Researcher: The target is the molybdopterin synthase sulfur carrier subunit from Hyphomicrobiales: MKIKYFAWVAEIIDKREEEIKVPEHVTDVKTLINFLCTMGGSYEAAFANRKQIKFAINQKISRSDSKITNNDEVAFFPPMTGG

The starting antibody Fv is: VH: QVQLVQSGAEVKKPGSSVKVSCKASGGTSKYYQISWVRQAPGQGLEWMGWIIVGIGIINYAQKFQGRVIITADESSNTAYMELNSLKSEDTAVYYCAKPNEASGYVPNPEDIAIFEIWGQGTMVTVSS VL: DIVLTQTPLSLPVSLGDQASISCRSSQSAENKYGNTLLHWYLQKPGQSPKLLIYKVSNRASGVPDRFSGSGSGTDFTLKISRVEAEDLGVYFCSQDDELNSTTFGAGTKLELK

Co-folded model of the target and the binder:
Amino acid sequence: MKIKYFAWVAEIIDKREEEIKVPEHVTDVKTLINFLCTMGGSYEAAFANRKQIKFAINQKISRSDSKITNNDEVAFFPPMTGG
Amino acid sequence: QVQLVQSGAEVKKPGSSVKVSCKASGGTSKYYQISWVRQAPGQGLEWMGWIIVGIGIINYAQKFQGRVIITADESSNTAYMELNSLKSEDTAVYYCAKPNEASGYVPNPEDIAIFEIWGQGTMVTVSS
Amino acid sequence: DIVLTQTPLSLPVSLGDQASISCRSSQSAENKYGNTLLHWYLQKPGQSPKLLIYKVSNRASGVPDRFSGSGSGTDFTLKISRVEAEDLGVYFCSQDDELNSTTFGAGTKLELK
Repeated sequence: MKIKYFAWVAEIIDKREEEIKVPEHVTDVKTLINFLCTMGGSYEAAFANRKQIKFAINQKISRSDSKITNNDEVAFFPPMTGG
Repeated sequence: QVQLVQSGAEVKKPGSSVKVSCKASGGTSKYYQISWVRQAPGQGLEWMGWIIVGIGIINYAQKFQGRVIITADESSNTAYMELNSLKSEDTAVYYCAKPNEASGYVPNPEDIAIFEIWGQGTMVTVSS
Repeated sequence: DIVLTQTPLSLPVSLGDQASISCRSSQSAENKYGNTLLHWYLQKPGQSPKLLIYKVSNRASGVPDRFSGSGSGTDFTLKISRVEAEDLGVYFCSQDDELNSTTFGAGTKLELK
């Protein structure tokens, strides 16, 4: 799974992108965030206010219950002003 | 201050494709949204989709899913809308539009999609 | 899937009249942050659309105070206190969903009697 981070999300995590293999129980964006938060305090800090973070799967805007696989690309980014 | 300038009018045959450009000038933020809206003659407005330039995230209207491709070139501040498998009912003026953003990132924005800045429109005519 | 119903579709007026345009939504326009994502646009003949009102009642920059918006839930109204010649054209309401997809109403044509 390739993961991309943008704006203040990337700054807090201190990464722009990474490639990881996720466990089988990680099947949607919600469970992915929970897994990432087990990997370190920077992830916990970034996702502390996950309501202010938007998601995309393979470059398409998505909901937190959208399904993912290890072959997908997931992006995390904040809302833009007016959009 | 920001202006959206679109490519010129096009005449197309049924079954072909069109690619309309939208150049943002006058200073944009690092990340900004470009939306595409069309209007058939004498008809209402139809939202087609948007892209966030700078990150490449897209959203397509369900009606156009599978026929529309929205892209951007960050180096030229230009967004593109390509509509495939053209039919006569695709004859319309195609607009690009964007919010008026002061910067590329604002903490806890209202998360609204308003169209404050509009391009001049591109007439696309589909006829045999 | 959001459906916006504007009434009337055509509104003949005399200059100086008060005008009222309705927009009714199939779904609440309130998002999870408490913002109501219902907006109004004016398109004059031969021009691009122009933002008039955003979030129900906020006038966009340069919009005269004779324009006012109101409503909540699923029922919204645009009022013009005294119609001027420059106000003629087609008025569209719009509503955004949680993924920032936009739906437009069919439009209301404000025209002289």

Where does it sit?

Modeller: It covers strand residues Phe6, Lys54, Ala56 and Phe77, the loop from Gln59 to Arg63, and the tail from Pro78 onward. H: and L: mark the antibody's heavy and light chains, target residues have no prefix, and numbering is sequential along each chain. All structures and binding effects here are computed, not measured.

Researcher: The first trial is H:I57V/H:N59F, in CDR-H2. H:Ile57 rests against Ala56, Gln59, Ile61 and Phe77, and H:Asn59 against Ile61.

Modeller: It ranks far lower than the start, with no reliable pose. Valine may underfill the hydrophobic patch, or phenylalanine may crowd Ile61; the pair cannot be separated.

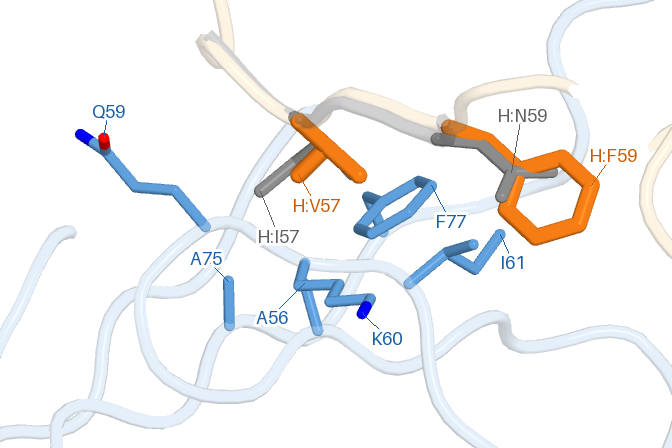
H:I57V/H:N59F near Ala56, Ile61 and Phe77, with old side chains gray, new ones orange and target residues blue. Throughout, dashed lines are the polar contacts of just the one model drawn; the discussion ignores those that don't recur across predictions.

Researcher: What about H:P109I? This CDR-H3 proline lies against Pro79.

Modeller: That is predicted to be harmful. Isoleucine only grazes Pro79, so proline's compact, rigid ring probably fits better.

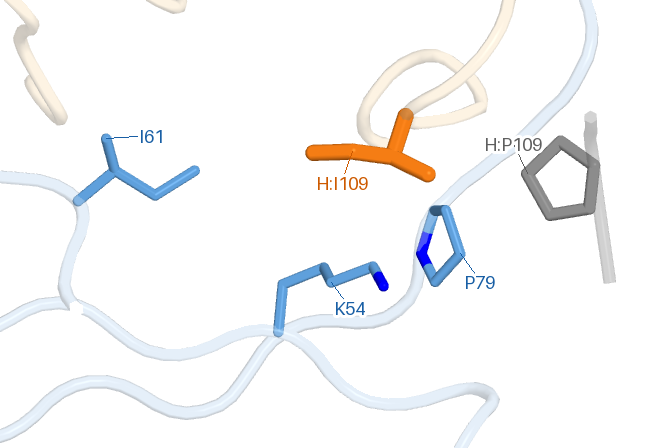
H:P109I near Lys54 and Pro79, with the old binder overlaid on the new pose.

Researcher: L:N100Y replaces a CDR-L3 asparagine that hydrogen-bonds to Lys54.

Modeller: The design ranks much lower, and its placement is uncertain. A bulky ring may be hard to accommodate where the small amide sat.

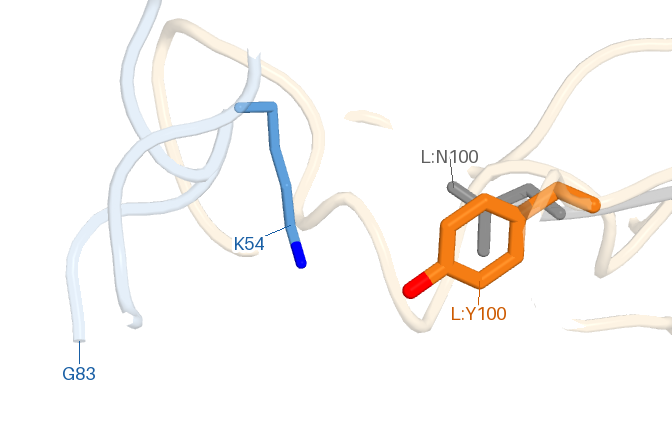
L:N100Y with Lys54 and Gly83.

Researcher: And H:I55M/H:I58T? H:Ile55 contacts Phe6 and Phe77, while H:Ile58 makes backbone hydrogen bonds with Gln59 and Ile61.

Modeller: This ranks higher and becomes the running best. Methionine keeps both aromatic contacts and reaches Met80. Threonine keeps the backbone pairing and adds a hydrogen bond to Gln59's backbone. H:Tyr31 also gains Phe6, and H:Pro109 gains Gln52. The flexible chain, the new hydroxyl or both could be responsible.

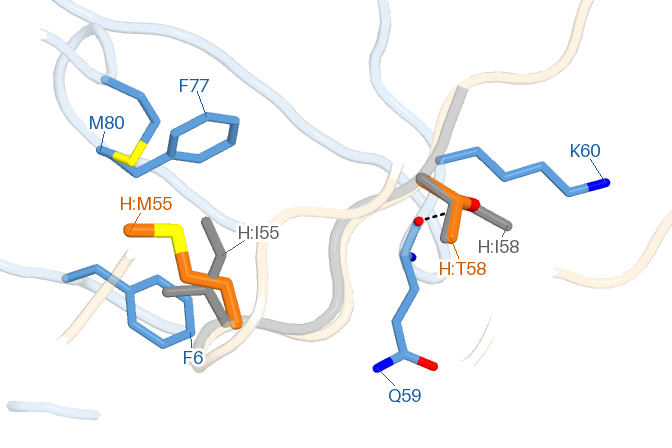
H:I55M/H:I58T with Phe6, Gln59, Phe77 and Met80.

Researcher: On that design, how does H:S29A/H:G54L fare? H:Ser29 brushes Gly83, and H:Gly54 brushes Phe6.

Modeller: It ranks far lower. Neither new residue holds a contact, the pose moves, and H:Tyr31 loses Phe6. Perhaps the CDR-H2 turn needs glycine, though the serine replacement may contribute.

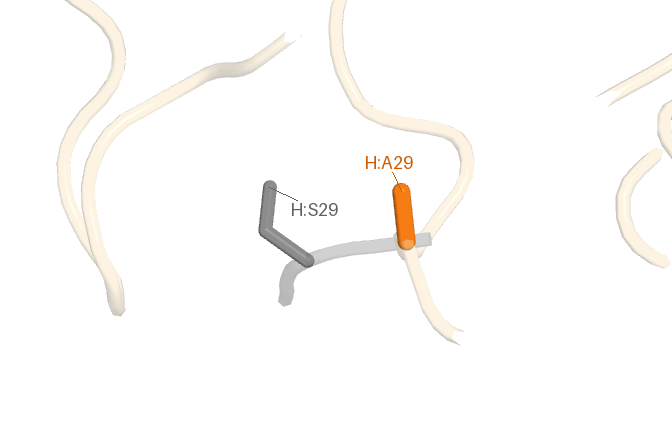
H:S29A, with the old binder overlaid on the new pose and no target residue close enough to draw.

Researcher: Consider H:Y31K/L:L99G. H:Tyr31 touches Phe6, Ala7 and Met80; L:Leu99 touches Ile61 and Arg63.

Modeller: The pair is predicted to be very harmful, leaving no dependable pose. Stripping hydrophobic surface from two parts of the interface is a plausible cause.

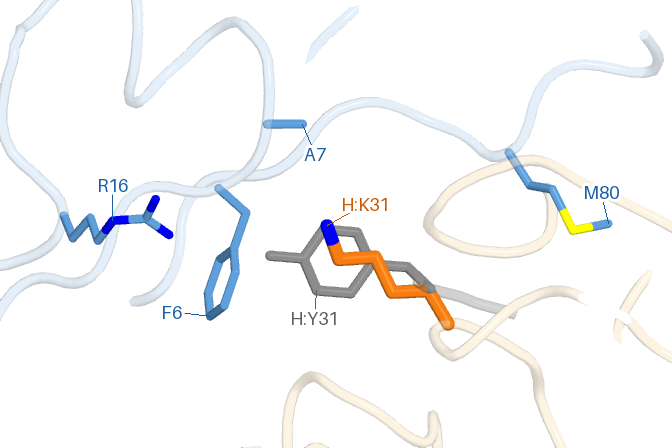
H:Y31K with Phe6, Ala7, Arg16 and Met80.

Researcher: H:G104T adds a side chain where CDR-H3 has no lasting target contact.

Modeller: It is predicted to be harmless, but the running best stays. Threonine meets Gly82, while H:Asp111 loses its packing against Lys54, so gain and loss may cancel.

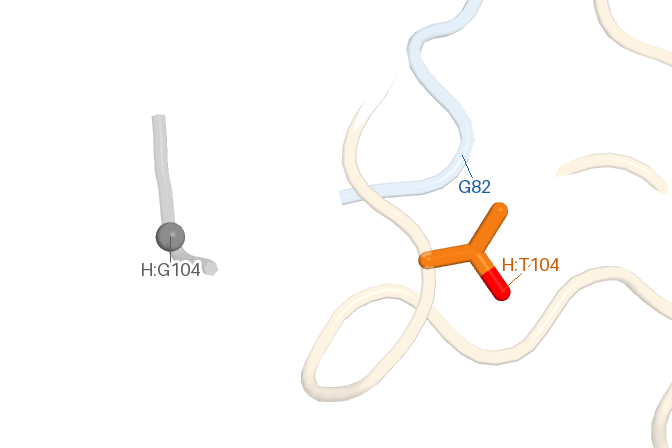
H:G104T beside Gly82, with the old binder overlaid on the new pose.

Researcher: What of H:G104I/H:D111E? Alongside that glycine, it replaces an aspartate that lies against Lys54 and forms a salt bridge with it.

Modeller: The ranking is about level, so neither is kept. Isoleucine reaches Ala7, Pro78 and Met80, while H:Met55 loses Met80. Glutamate touches Pro79 and preserves the salt bridge, suggesting that either acid can serve.

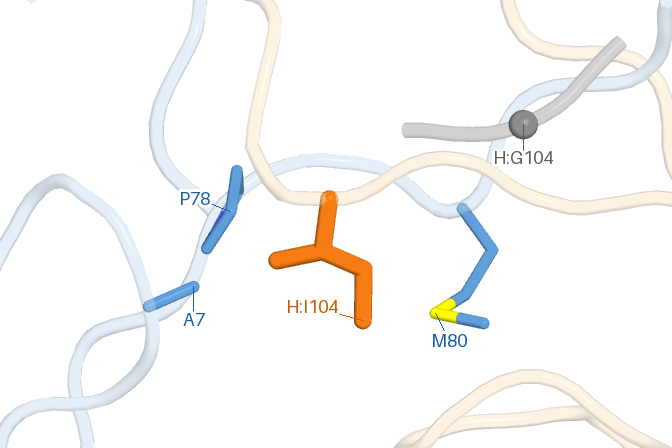
H:G104I with Ala7, Pro78 and Met80, the old binder overlaid on the new pose.

Researcher: Then H:S103Q/L:N100Y. In the running best, H:Ser103 has no stable contact and L:Asn100 only skims Lys54.

Modeller: This ranks lower. Glutamine finds no partner. Tyrosine settles against Lys54, but H:Asp111 loses its packing there and L:Leu99 loses Arg63. Both designs with this tyrosine fall back, which hints that it disturbs its neighbours.

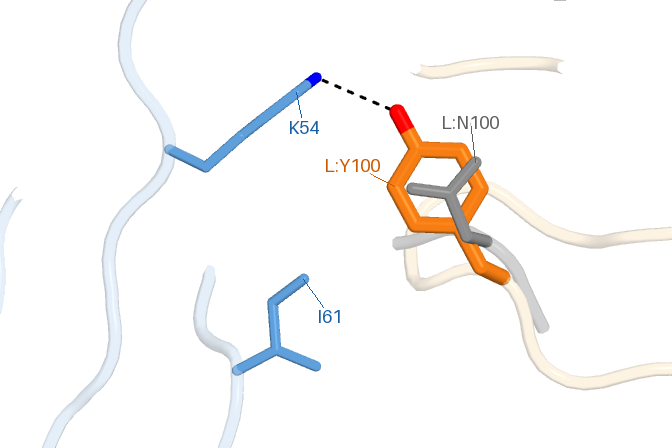
L:N100Y with Lys54 and Ile61.

Researcher: What does H:Y31K do alone, replacing the ring against Phe6, Ala7 and Met80?

Modeller: It ranks far lower even with L:Leu99 intact. Lysine keeps only Met80, and the pose shifts. It probably cannot reproduce the ring's broad packing, and its charge may be unwelcome near Arg16.

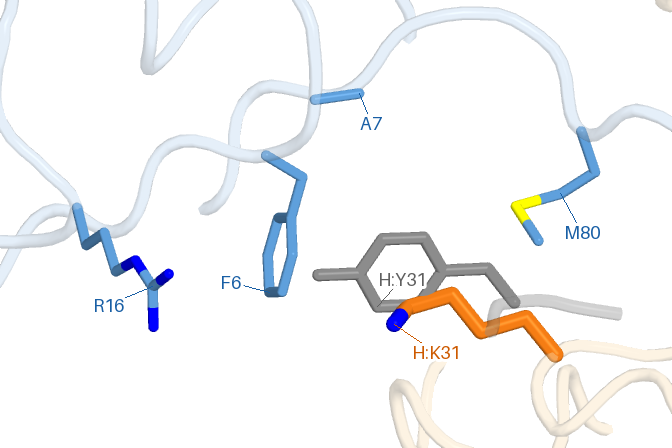
H:Y31K with Phe6, Ala7, Arg16 and Met80.

Researcher: And H:Y31F, against the same residues?

Modeller: The ranking is essentially unchanged, so tyrosine stays. Phenylalanine holds Phe6 and Ala7, although both it and H:Met55 lose Met80. Taken with lysine, this suggests that the ring matters and the hydroxyl is dispensable.

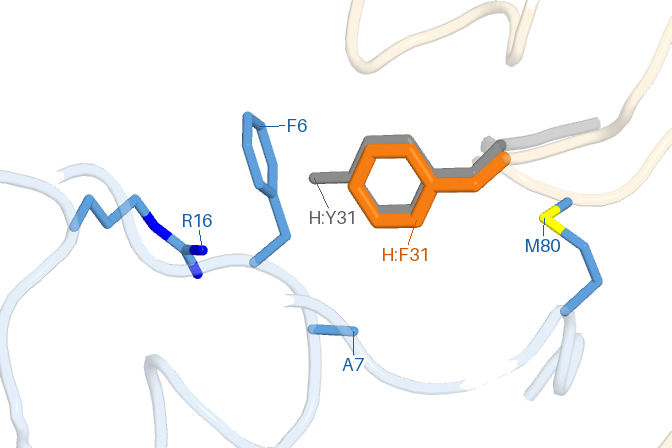
H:Y31F with Phe6, Ala7, Arg16 and Met80.

Researcher: H:I57W enlarges the isoleucine that now sits against Ala56, Ile61 and Phe77.

Modeller: The prediction is strongly harmful, with no trustworthy pose. The indole is probably too large for that space.

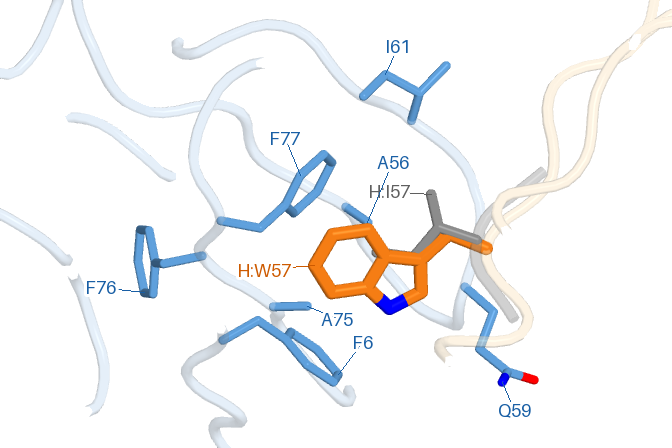
H:I57W with Ala56, Ile61 and Phe77, the variant overlaid on the earlier pose.

Researcher: How about H:G56V/H:E110I? H:Gly56 lightly touches Gln59, and H:Glu110 lightly touches Pro79 and Thr81.

Modeller: Together they rank lower. Valine still only brushes Gln59, and isoleucine has no consistent contact. Such small contact changes leave the drop unexplained.

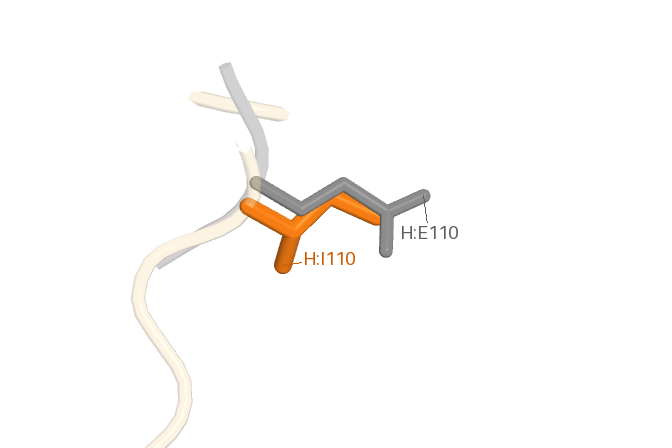
H:E110I, with no target residue close enough to draw.

Researcher: H:I57M puts an unbranched chain where isoleucine meets Ala56, Ile61 and Phe77.

Modeller: It ranks much lower and cannot be placed with confidence. Hydrophobicity alone seems insufficient; isoleucine's branched shape may matter.

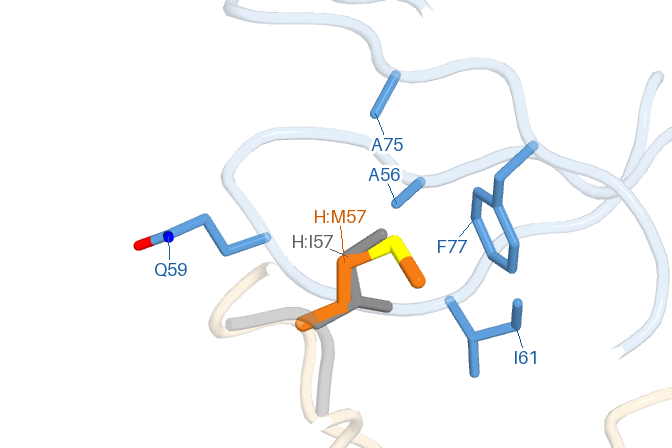
H:I57M with Ala56, Ile61 and Phe77, the variant overlaid on the earlier pose.

Researcher: H:P99A changes a proline at the base of CDR-H3 that makes no sustained target contact.

Modeller: This is predicted to be helpful, and it becomes the running best. Alanine makes no steady contact either, but H:Asn100 now lies against Met80 and Thr81, and H:Glu101 pairs its backbone with Thr81. H:Met55 gives up Met80. Removing proline's constraint probably lets the loop settle along the target's tail.

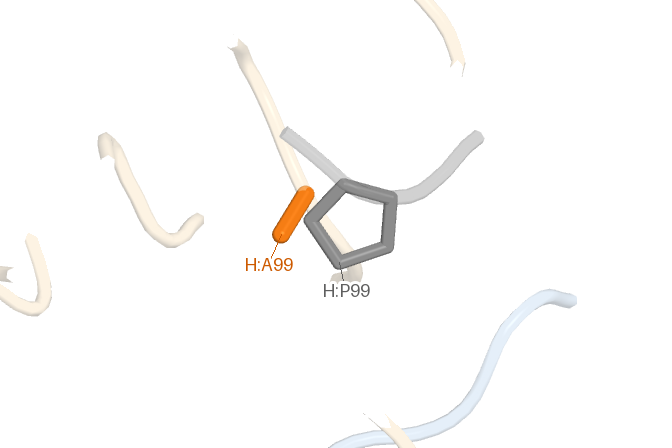
H:P99A, with no target residue close enough to draw.

Researcher: From there, take H:I57W/H:N100G. H:Ile57 has the same partners, while H:Asn100 contacts Met80, Thr81 and Gly82 and hydrogen-bonds to Thr81's backbone.

Modeller: The design ranks far lower, without a credible pose. Tryptophan alone did that earlier, so the cost of losing asparagine is unknown.

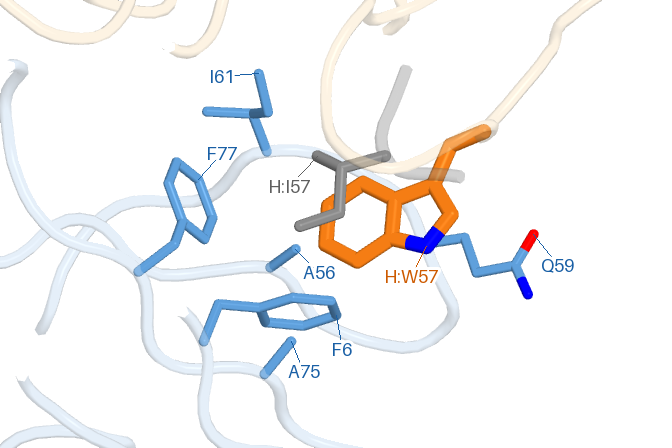
H:I57W with Ala56, Ile61 and Phe77.

Researcher: And H:I57L, an isomer of the residue touching Ala56, Ile61 and Phe77?

Modeller: It ranks lower, though it retains a pose. Leucine keeps Ala56 and Phe77 and gains Gln59 and Ala75, but loses Ile61. H:Ser103 also loses Pro79 and Thr81, and H:Gly104 its hydrogen bond to Trp8. Like the other replacements here, it suggests a site selective for shape.

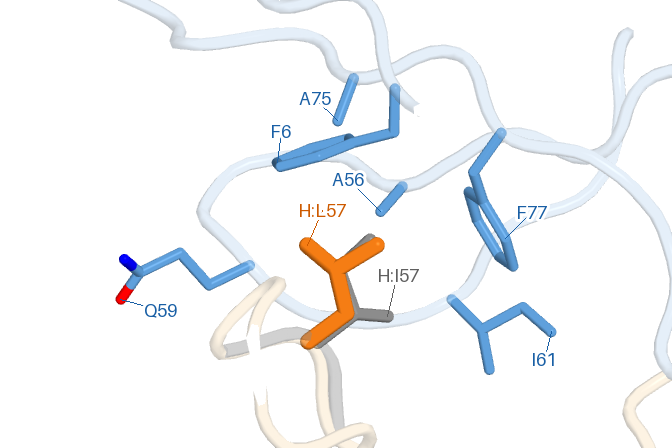
H:I57L with Ala56, Gln59, Ile61, Ala75 and Phe77.

Researcher: Which design is best overall?

Modeller: The one carrying H:I55M/H:I58T/H:P99A, which ranks far higher than the start and has a confidently predicted interface: VH: QVQLVQSGAEVKKPGSSVKVSCKASGGTSKYYQISWVRQAPGQGLEWMGWIIVGMGITNYAQKFQGRVIITADESSNTAYMELNSLKSEDTAVYYCAKANEASGYVPNPEDIAIFEIWGQGTMVTVSS VL: DIVLTQTPLSLPVSLGDQASISCRSSQSAENKYGNTLLHWYLQKPGQSPKLLIYKVSNRASGVPDRFSGSGSGTDFTLKISRVEAEDLGVYFCSQDDELNSTTFGAGTKLELK

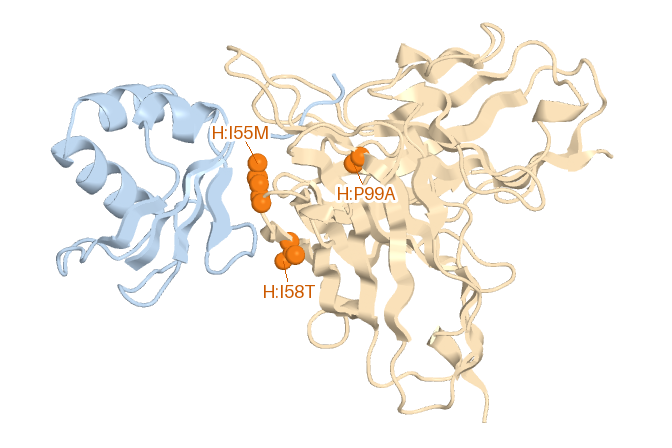
The final complex, with the target pale blue, the binder pale orange and side chains that differ from the start as orange spheres.

Researcher: What does this target want from a binder?

Modeller: The predictions favor closely fitted hydrophobic contacts: isoleucine at H:57 against Ala56, Ile61 and Phe77, and an aromatic ring at H:31 against Phe6 and Ala7. Methionine at H:55, over Phe6 and Phe77, and threonine at H:58, bonding to Gln59's backbone, are favored as a pair.

In CDR-H3, they favor alanine at H:99, which appears to free the loop to hydrogen-bond along Pro79 to Gly82, and proline at H:109 against Pro79. Acids complement the target's positive charges, with H:111 meeting Lys54 and L:Glu98 meeting Arg63, although the latter is untested.

They argue against reshaping H:Ile57, lysine at H:31 and tyrosine at L:100. Larger residues at H:Gly54 and H:Gly56 are suspect too, but appear only in paired replacements. Extra contacts alone, as at H:104, bring no predicted gain.